# Nanobody variants against a stress-response A/B barrel protein

The target was a stress-response A/B barrel domain-containing protein from Flammeovirgaceae.

Target sequence: MINHTVLFKLKEETTATQKQELIDALQALGGKIDELKEIQVKENFSDRSKGFDVVLYSIFDSKADLESYQVHPAHVKVVGENVKPILADILVADIEY

Starting nanobody (VHH), numbered sequentially along the chain: QLQLVESGGGLVQAGGSMRLSCAASGSISKYVMGWHRQAPGKQRELVAAIYREDWDYDDSVKGRFTISRDNTKNTVYLQMNSLKVEDTAVYYCARLIRSIMFDWYWGQGTQVTVSS

Here is the predicted structure of the unmutated complex.
């Protein structure tokens, strides 16, 4: 099993609407990409977040399925339309269990 | 060096059809390929992308545009039907660079002009 966790730090000028659109678009990938077994996209409530306000949690059966997800055209579209325009920094943790 | 050469652009009446082609100098079979467009004064936007048997489209072109590819000819196509004036743009063929920011190798672009 693979856990793919992403923390997003958004640009200072990001509006609440843009932030919600990011969350909704990423969450909708769960219905579009078969390899994506579980996805949750939520706001980070930690006081130790260091400004990483949005967290994506996801589960895959294998590293190959994670790779297929990352290059899936639906994911590529969301990255280009909803992530890159408002992204200030990103941190990714991939663990196998 | 990868080269991407677009062709098939030009002037077309609203409601018409046009097919764009993109010839690649190397293999495309293992890569995400896409078509982007840039209208005057606008940012470049993804129109369609394809990876193996998977594809997606911008909502504004769904049902009107079809992306396809021929891996034996290293060529990507964009069939554009029911064209509207707002489809007027420079269209770029692109190959995804596998990086954390998902950058692209760009072609030179081909002008598509839709007249009313």
């Amino acid at each position: 099993m693979i856990n793919h966790t992403v923390l997003f730090k958004l640009k200072e000028e990001t509006t609440a609407t843009q932030k919600q659109e990011l969350i909704d678009a990423l969450q909708a990938l769960g219905g579009k990409i078969d390899e994506l077994k579980e996805i949750q996209v939520k706001e980070n409530f930690s006081d130790r977040s260091k400004g990483f306000d949005v967290v994506l949690y996801s589960i895959f059966d294998s590293k190959a399925d994670l790779e297929s997800y990352q290059v899936h055209p639906a994911h590529v579209k969301v990255v280009g339309e909803n992530v890159k325009p408002i992204l200030a920094d990103i941190l990714v943790a991939d663990i196998e269990y | 060096q990868l080269q991407l050469v677009e062709s098939g652009g030009g002037l077309v009446q609203a409601g018409g059809s046009m097919r764009l082609s993109c010839a690649a100098s190397g293999s495309i079979s293992k890569y995400v390929m896409g078509w982007h467009r840039q209208a005057p004064g606008k940012q470049r936007e993804l129109v369609a992308a394809i990876y193996r048997e998977d594809w997606d489209y911008d909502d504004s072109v769904k049902g009107r545009f079809t992306i396809s590819r021929d891996n034996t000819k290293n060529t990507v196509y964009l069939q554009m039907n029911s064209l509207k004036v707002e489809d007027t743009a420079v269209y770029y063929c692109a190959r995804l660079i596998r990086s954390i920011m998902f950058d692209w190798y760009w072609g030179q672009g081909t002008q598509v002009t839709v007249s009313s």

Every structure and binding outcome described here was predicted by computation, and none was measured.

1. Given I50L and L96M, the variant was expected to roughly equal the starting design in binding the target. Binder position 50, in CDR2, only grazed target Pro73 with either side chain. In CDR3, Met96 rested against target Val76, which Leu96 had scarcely reached, but binder Phe102 lost its contact with target Gln70. Neither swap was kept.

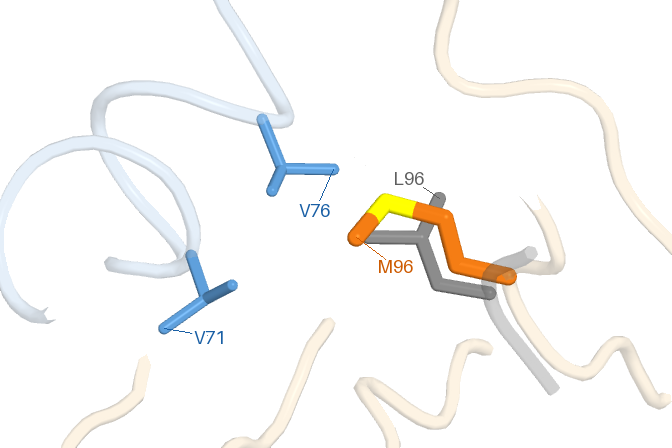
L96M beside target Val71 and Val76, with the old side chain in gray, the new one in orange and target residues in blue. The close-ups each come from a single predicted structure, whose polar contacts are dashed; the text counts only contacts that most of the models share.

2. The binder with Y57Q and F102W was predicted to be comparable to the best design so far, still the starting sequence. Binder Phe102 had lain against target Gln70, His75, Val76 and Val79. Of these, Trp102 retained only Val79, although the backbone hydrogen bond to target Lys84 survived. Target Lys77 gained a backbone hydrogen bond with binder Gln57 and a salt bridge with binder Asp59, which may have offset the lost packing. The pair was set aside.

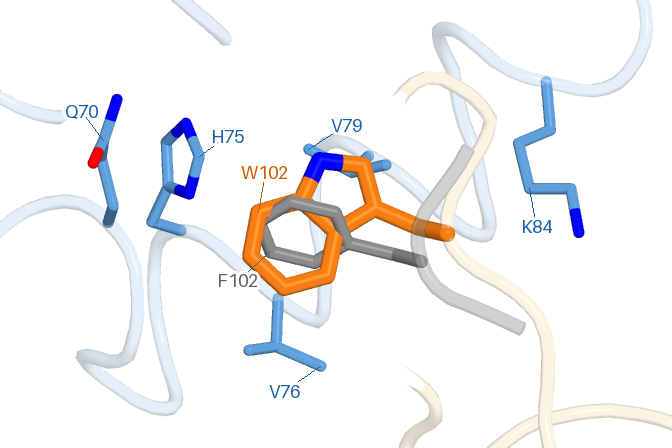
F102W among target Gln70, His75, Val76, Val79 and Lys84.

3. In the predictions, A49W with I100V appeared to compromise binding severely, and the variant could not be placed reliably on the target. Binder Ala49 had sat against target Pro73, while binder Ile100 had only brushed target Ile90. Tryptophan may have been too large for the space a methyl group had occupied, although neither swap was tested alone.

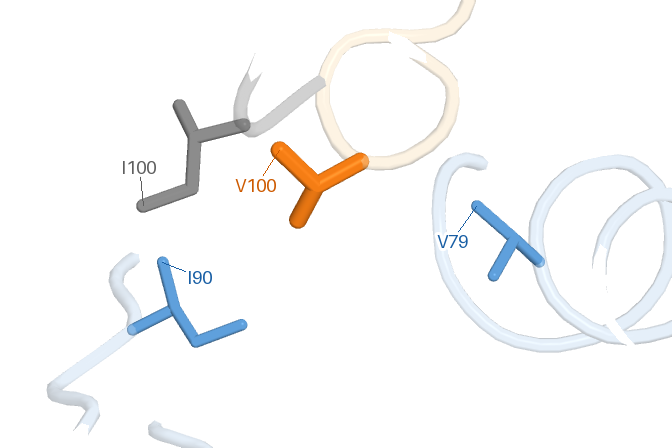
I100V near target Val79 and Ile90, with the variant laid onto the earlier design's pose.

4. I50V and Y51F on the binder left predicted binding about level with the best design so far, and were not retained. Binder Phe51 covered target Val71 and Pro73 as the tyrosine had, suggesting that the hydroxyl was dispensable, and Val50 stayed marginal. The salt bridge from binder Arg98 to target Glu67 disappeared, as did CDR3 packing against target Gln70 and Leu87, at no evident net cost.

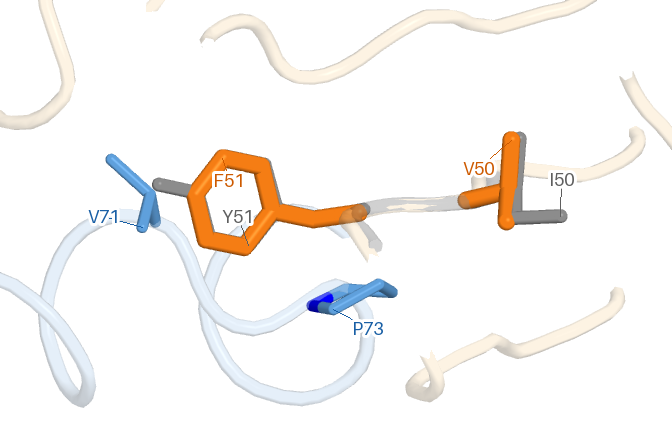
Y51F and I50V beside target Val71 and Pro73.

5. The modelled interaction of the I50E variant kept about the strength of the best design so far. Like isoleucine, binder Glu50 hardly reached target Pro73, which may explain why a charge was tolerated. Salt bridges formed from binder Asp56 to target Lys32 and from binder Asp58 to target Lys77, and binder Leu96 settled against target Val76. These brought no clear advantage, and Ile50 stayed.

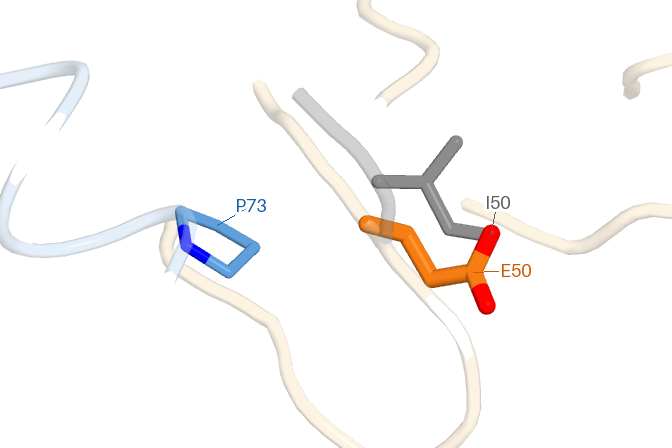
I50E next to target Pro73.

6. Given Y57R and F102N, the variant was expected to fall far short of the best design so far in binding. No dependable model of the complex emerged. Binder Tyr57 had only skimmed target Lys77, whereas Phe102 had covered a largely nonpolar stretch of target helix. Exchanging that ring for a small polar amide was the likelier cause, though the pairing left this unproven.

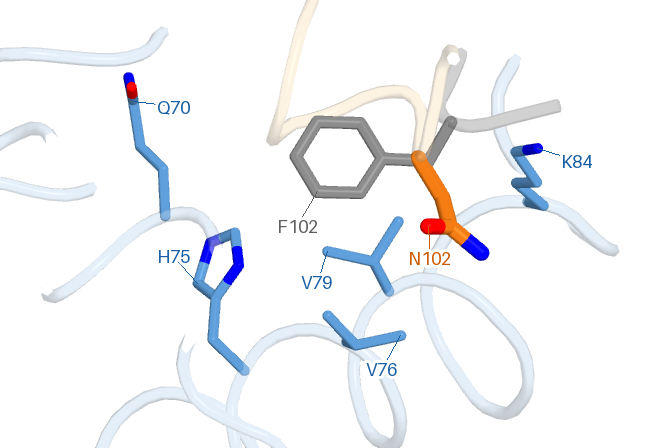
F102N with target Gln70, His75, Val76, Val79 and Lys84.

7. The binder with Y51I and F102V was predicted to be far weaker than the best design so far, and its position on the target was uncertain. Both swaps replaced aromatic rings, one over target Val71 and Pro73 and the other around target Val76 and Val79, with smaller branched side chains. Hydrophobic character alone seemed insufficient at one or both sites.

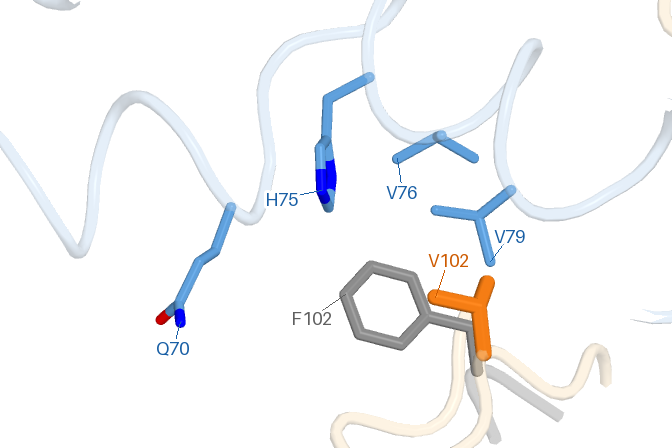
F102V with target Gln70, His75, Val76 and Val79.

8. As computed, V32R with D56W appeared to impair binding greatly, leaving no trustworthy bound structure. Binder Val32, in CDR1, had nestled against target Val71 and Val76, and binder Asp56, in CDR2, against target Pro73 and Ala74. A long charged side chain between two valines or a bulky indole against the helix could each have spoiled the fit.

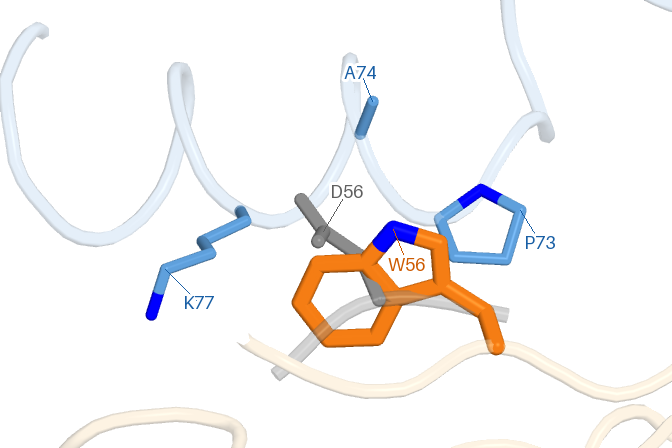
D56W near target Pro73, Ala74 and Lys77.

9. V32Y on the binder brought predicted binding down relative to the best design so far. The complex was too uncertain for new contacts to be assigned. Because this swap stood alone, it suggested that the space beside target Val71 and Val76 suited a compact nonpolar side chain better than a large ring.

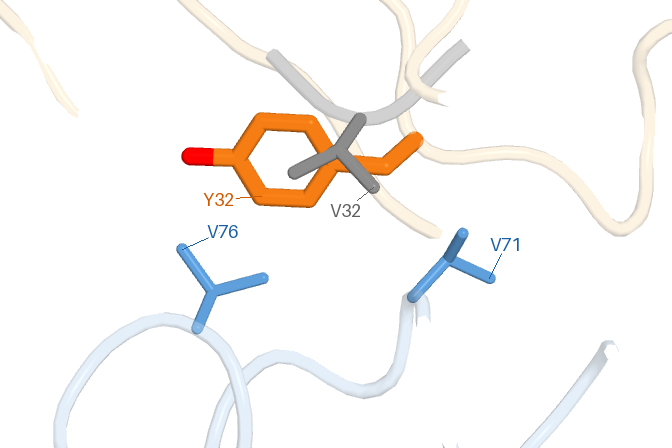
V32Y beside target Val71 and Val76.

10. The modelled interaction of the F102Y variant gained strength over the starting sequence, making it the best design so far. Binder Tyr102 kept an aromatic ring on target Val76 and Val79, but in this model lacked the phenylalanine's packing against target Gln70 and His75 and its backbone hydrogen bond to Lys84. The contacts therefore did not explain the gain.

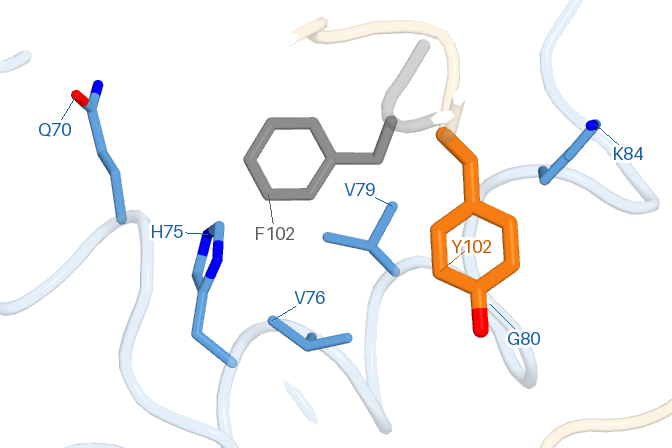
F102Y among target Gln70, His75, Val76, Val79, Gly80 and Lys84.

11. Given Y102E, the variant was expected to bind far less well than the best design so far, and no reliable arrangement of the two proteins was found. The swap removed the binder's ring from target Val76 and Val79 and offered them a carboxylate, which was probably costly to bury against nonpolar side chains. Tyr102 was retained.

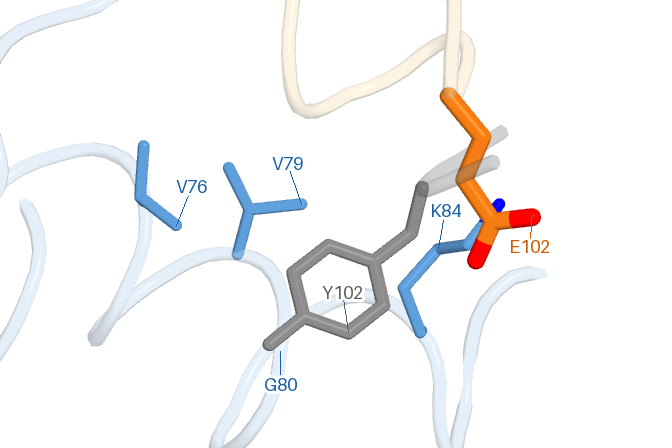
Y102E with target Val76, Val79, Gly80 and Lys84.

12. The binder with A49M and I100M was predicted to be weaker than the best design so far. Binder Met49 reached beyond target Pro73 to Val76 and Lys77, while Met100 made only glancing contacts with target His75, Val79 and Ile90. Binder Ser99 gained a hydrogen bond to the backbone of target Gln70, and binder Asp56 lost its packing on target Ala74. The added contacts did not pay off, possibly because Met49 crowded the helix.

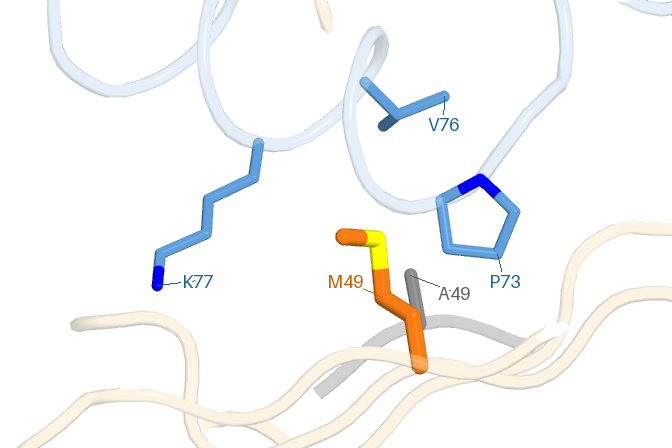
A49M beside target Pro73, Val76 and Lys77.

13. In the predictions, D56L appeared to weaken binding sharply. Binder Asp56 had rested on target Pro73 and Ala74, and with leucine there the nanobody had no well-defined placement. Leucine's shape may have fitted poorly so close to the helix, but no dependable contacts were available to confirm this.

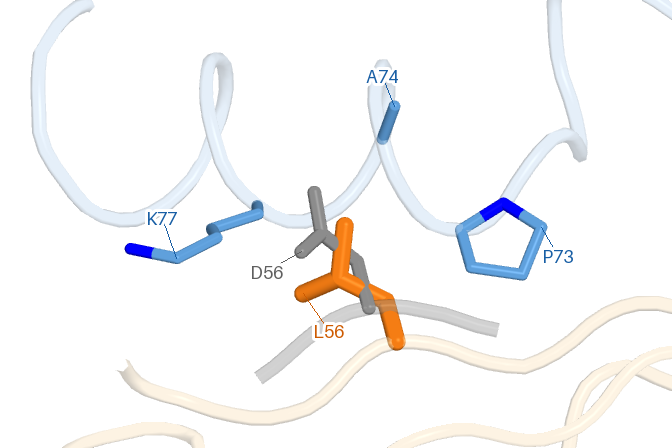
D56L near target Pro73, Ala74 and Lys77.

14. D56V and M101L on the binder raised predicted binding above the best design so far, and both were carried forward with Tyr102. Binder Val56 kept the contacts with target Pro73 and Ala74 and added Lys77. Binder Leu101 pressed against target Leu87, which Met101 had only grazed in the preceding best design. Valine, shorter than leucine and branched nearer the backbone, may have fitted position 56 where leucine could not, but the gain could not be assigned to either swap.

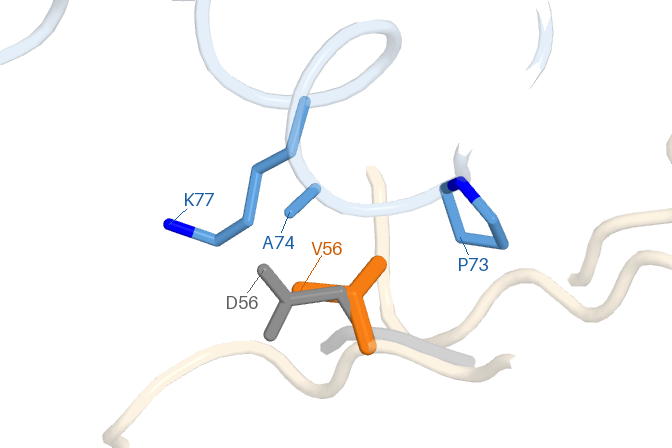
D56V near target Pro73, Ala74 and Lys77.

15. The modelled interaction of the D54N variant was about as strong as that of the best design so far. Binder Asn54 lay against target His72 and Pro73 just as the similarly shaped aspartate had, so the negative charge seemed to matter little. Asp54 remained.

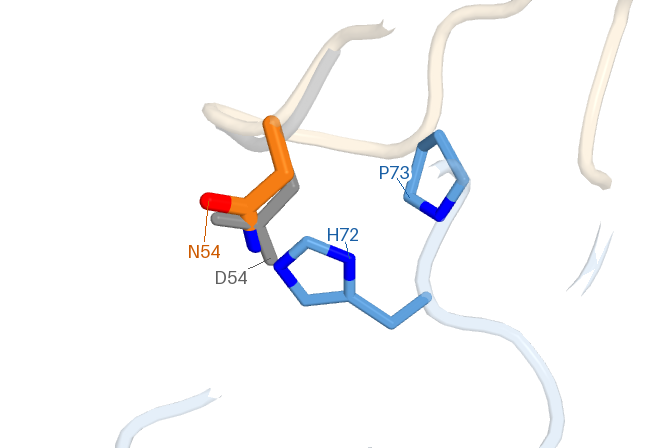
D54N beside target His72 and Pro73.

16. Given Y51V and D54N, the variant was expected to bind far more weakly than the best design so far. The nanobody shifted: its Val51 met target Glu67 and Val71 but left Pro73, and its Asn54 traded target His72 and Pro73 for a hydrogen bond to Ser68. Binder Leu46 moved from target Lys77 to Pro73 and Val76, binder Val56 lost target Ala74 and Lys77, and binder Arg52 formed a salt bridge with target Glu67. Since D54N alone had been neutral, loss of the Tyr51 ring was the probable cause.

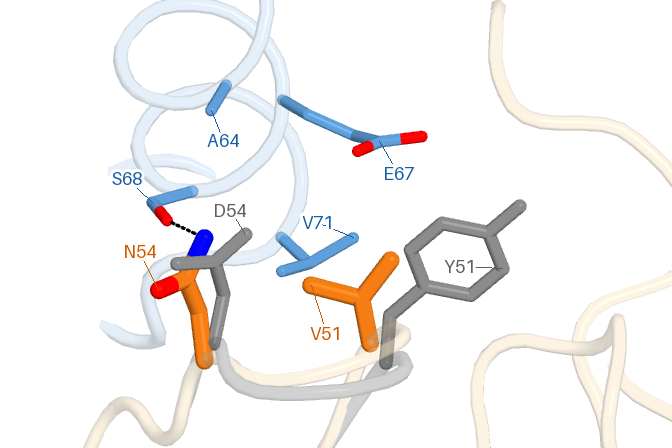
Y51V and D54N with target Ala64, Glu67, Ser68 and Val71, with the old binder laid onto the new pose.

17. As computed, Y51M with D103W appeared to undermine binding severely, and no credible complex was obtained. Binder Tyr51 had covered target Val71 and Pro73, whereas binder Asp103 had only a slight contact with target Lys84 in the best design so far. The result again fitted a need for a ring at position 51, though the bulk of Trp103 could also have been responsible.

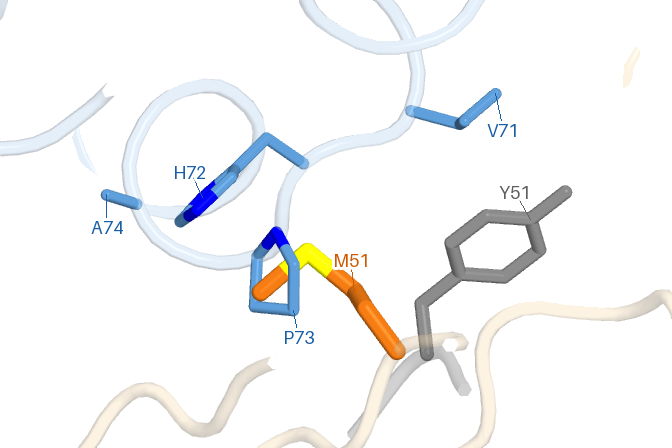
Y51M near target Val71, His72, Pro73 and Ala74, with the variant laid onto the earlier design's pose.

18. A49P and L96Y on the binder put predicted binding far below the best design so far. Binder Pro49 pressed on target Pro73 and Val76, where alanine had by then only brushed Pro73, and Tyr96 replaced leucine against Val76. Binder Asp54 lost target His72, binder Leu101 lost target Leu87, and binder Tyr102 lost a hydrogen bond it had acquired to the backbone of target Gln70. Crowding around Val76, or proline distorting the binder's strand, may have loosened these contacts.

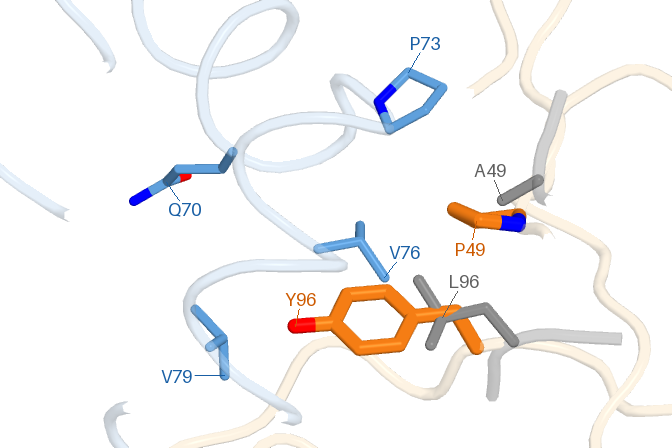
L96Y and A49P among target Gln70, Pro73, Val76 and Val79.

19. The modelled interaction of the variant with W55M and L101W gained strength over the best design so far, and both swaps were kept. Binder position 55 stayed at the fringe of target Pro73. Binder Trp101 preserved the packing on target Leu87 and added a backbone hydrogen bond to Lys84, while binder Tyr102 came to rest on target Gln70. The new contacts pointed to a better-seated CDR3, although neither swap was isolated.

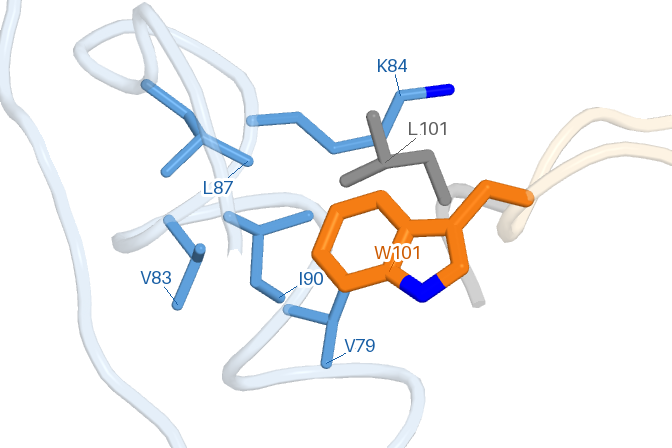
L101W among target Val79, Val83, Lys84, Leu87 and Ile90.

The best design overall came from trial 19. It differed from the start by W55M, D56V, M101W and F102Y, ranked far above it in predicted binding, and had a confidently modelled interface.

Final sequence: QLQLVESGGGLVQAGGSMRLSCAASGSISKYVMGWHRQAPGKQRELVAAIYREDMVYDDSVKGRFTISRDNTKNTVYLQMNSLKVEDTAVYYCARLIRSIWYDWYWGQGTQVTVSS

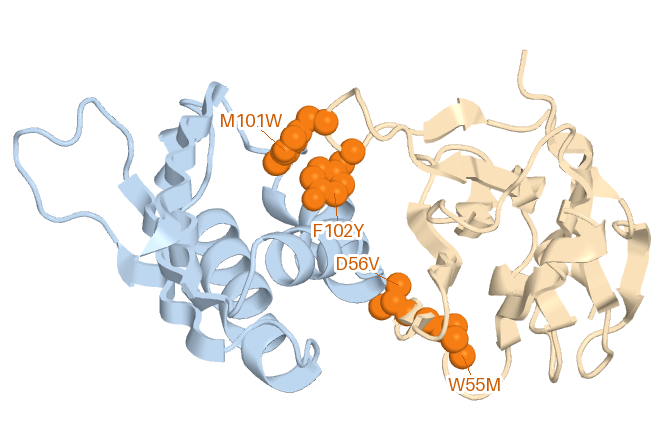
The whole final complex, with the target in pale blue, the binder in pale orange and the side chains that differ from the start as orange spheres.

Taken together, the predictions favored a binder that covered the target's helical surface from Gln70 to Val79 with closely fitting, mostly nonpolar side chains. Two aromatic positions on the binder appeared central. Position 51, over target Val71 and Pro73, accepted tyrosine or phenylalanine. Position 102 did best with tyrosine, which in the final model lay against target Gln70, His75, Val76 and Val79, hydrogen bonded to the Gln70 backbone and made a backbone hydrogen bond to Lys84. Every variant lacking a ring at either position ranked far worse.

Around these rings, the predictions favored compact binder residues: valine at 32, alanine at 49 and valine at 56. Binder Leu96 and Trp104 covered target Val76, framework Leu46 met target Lys77, and either aspartate or asparagine at 54 served against target His72 and Pro73. A large hydrophobic residue at binder position 101 extended the interface to target Leu87, although both Trp101 and Val56 entered through paired swaps. Binder position 50 tolerated every residue tried, with no clear benefit. The changes to avoid were nonaromatic residues at binder positions 51 or 102, large side chains at 32, leucine at 56 and, on the weaker evidence of paired swaps, bulk or proline at 49 and tryptophan at 56.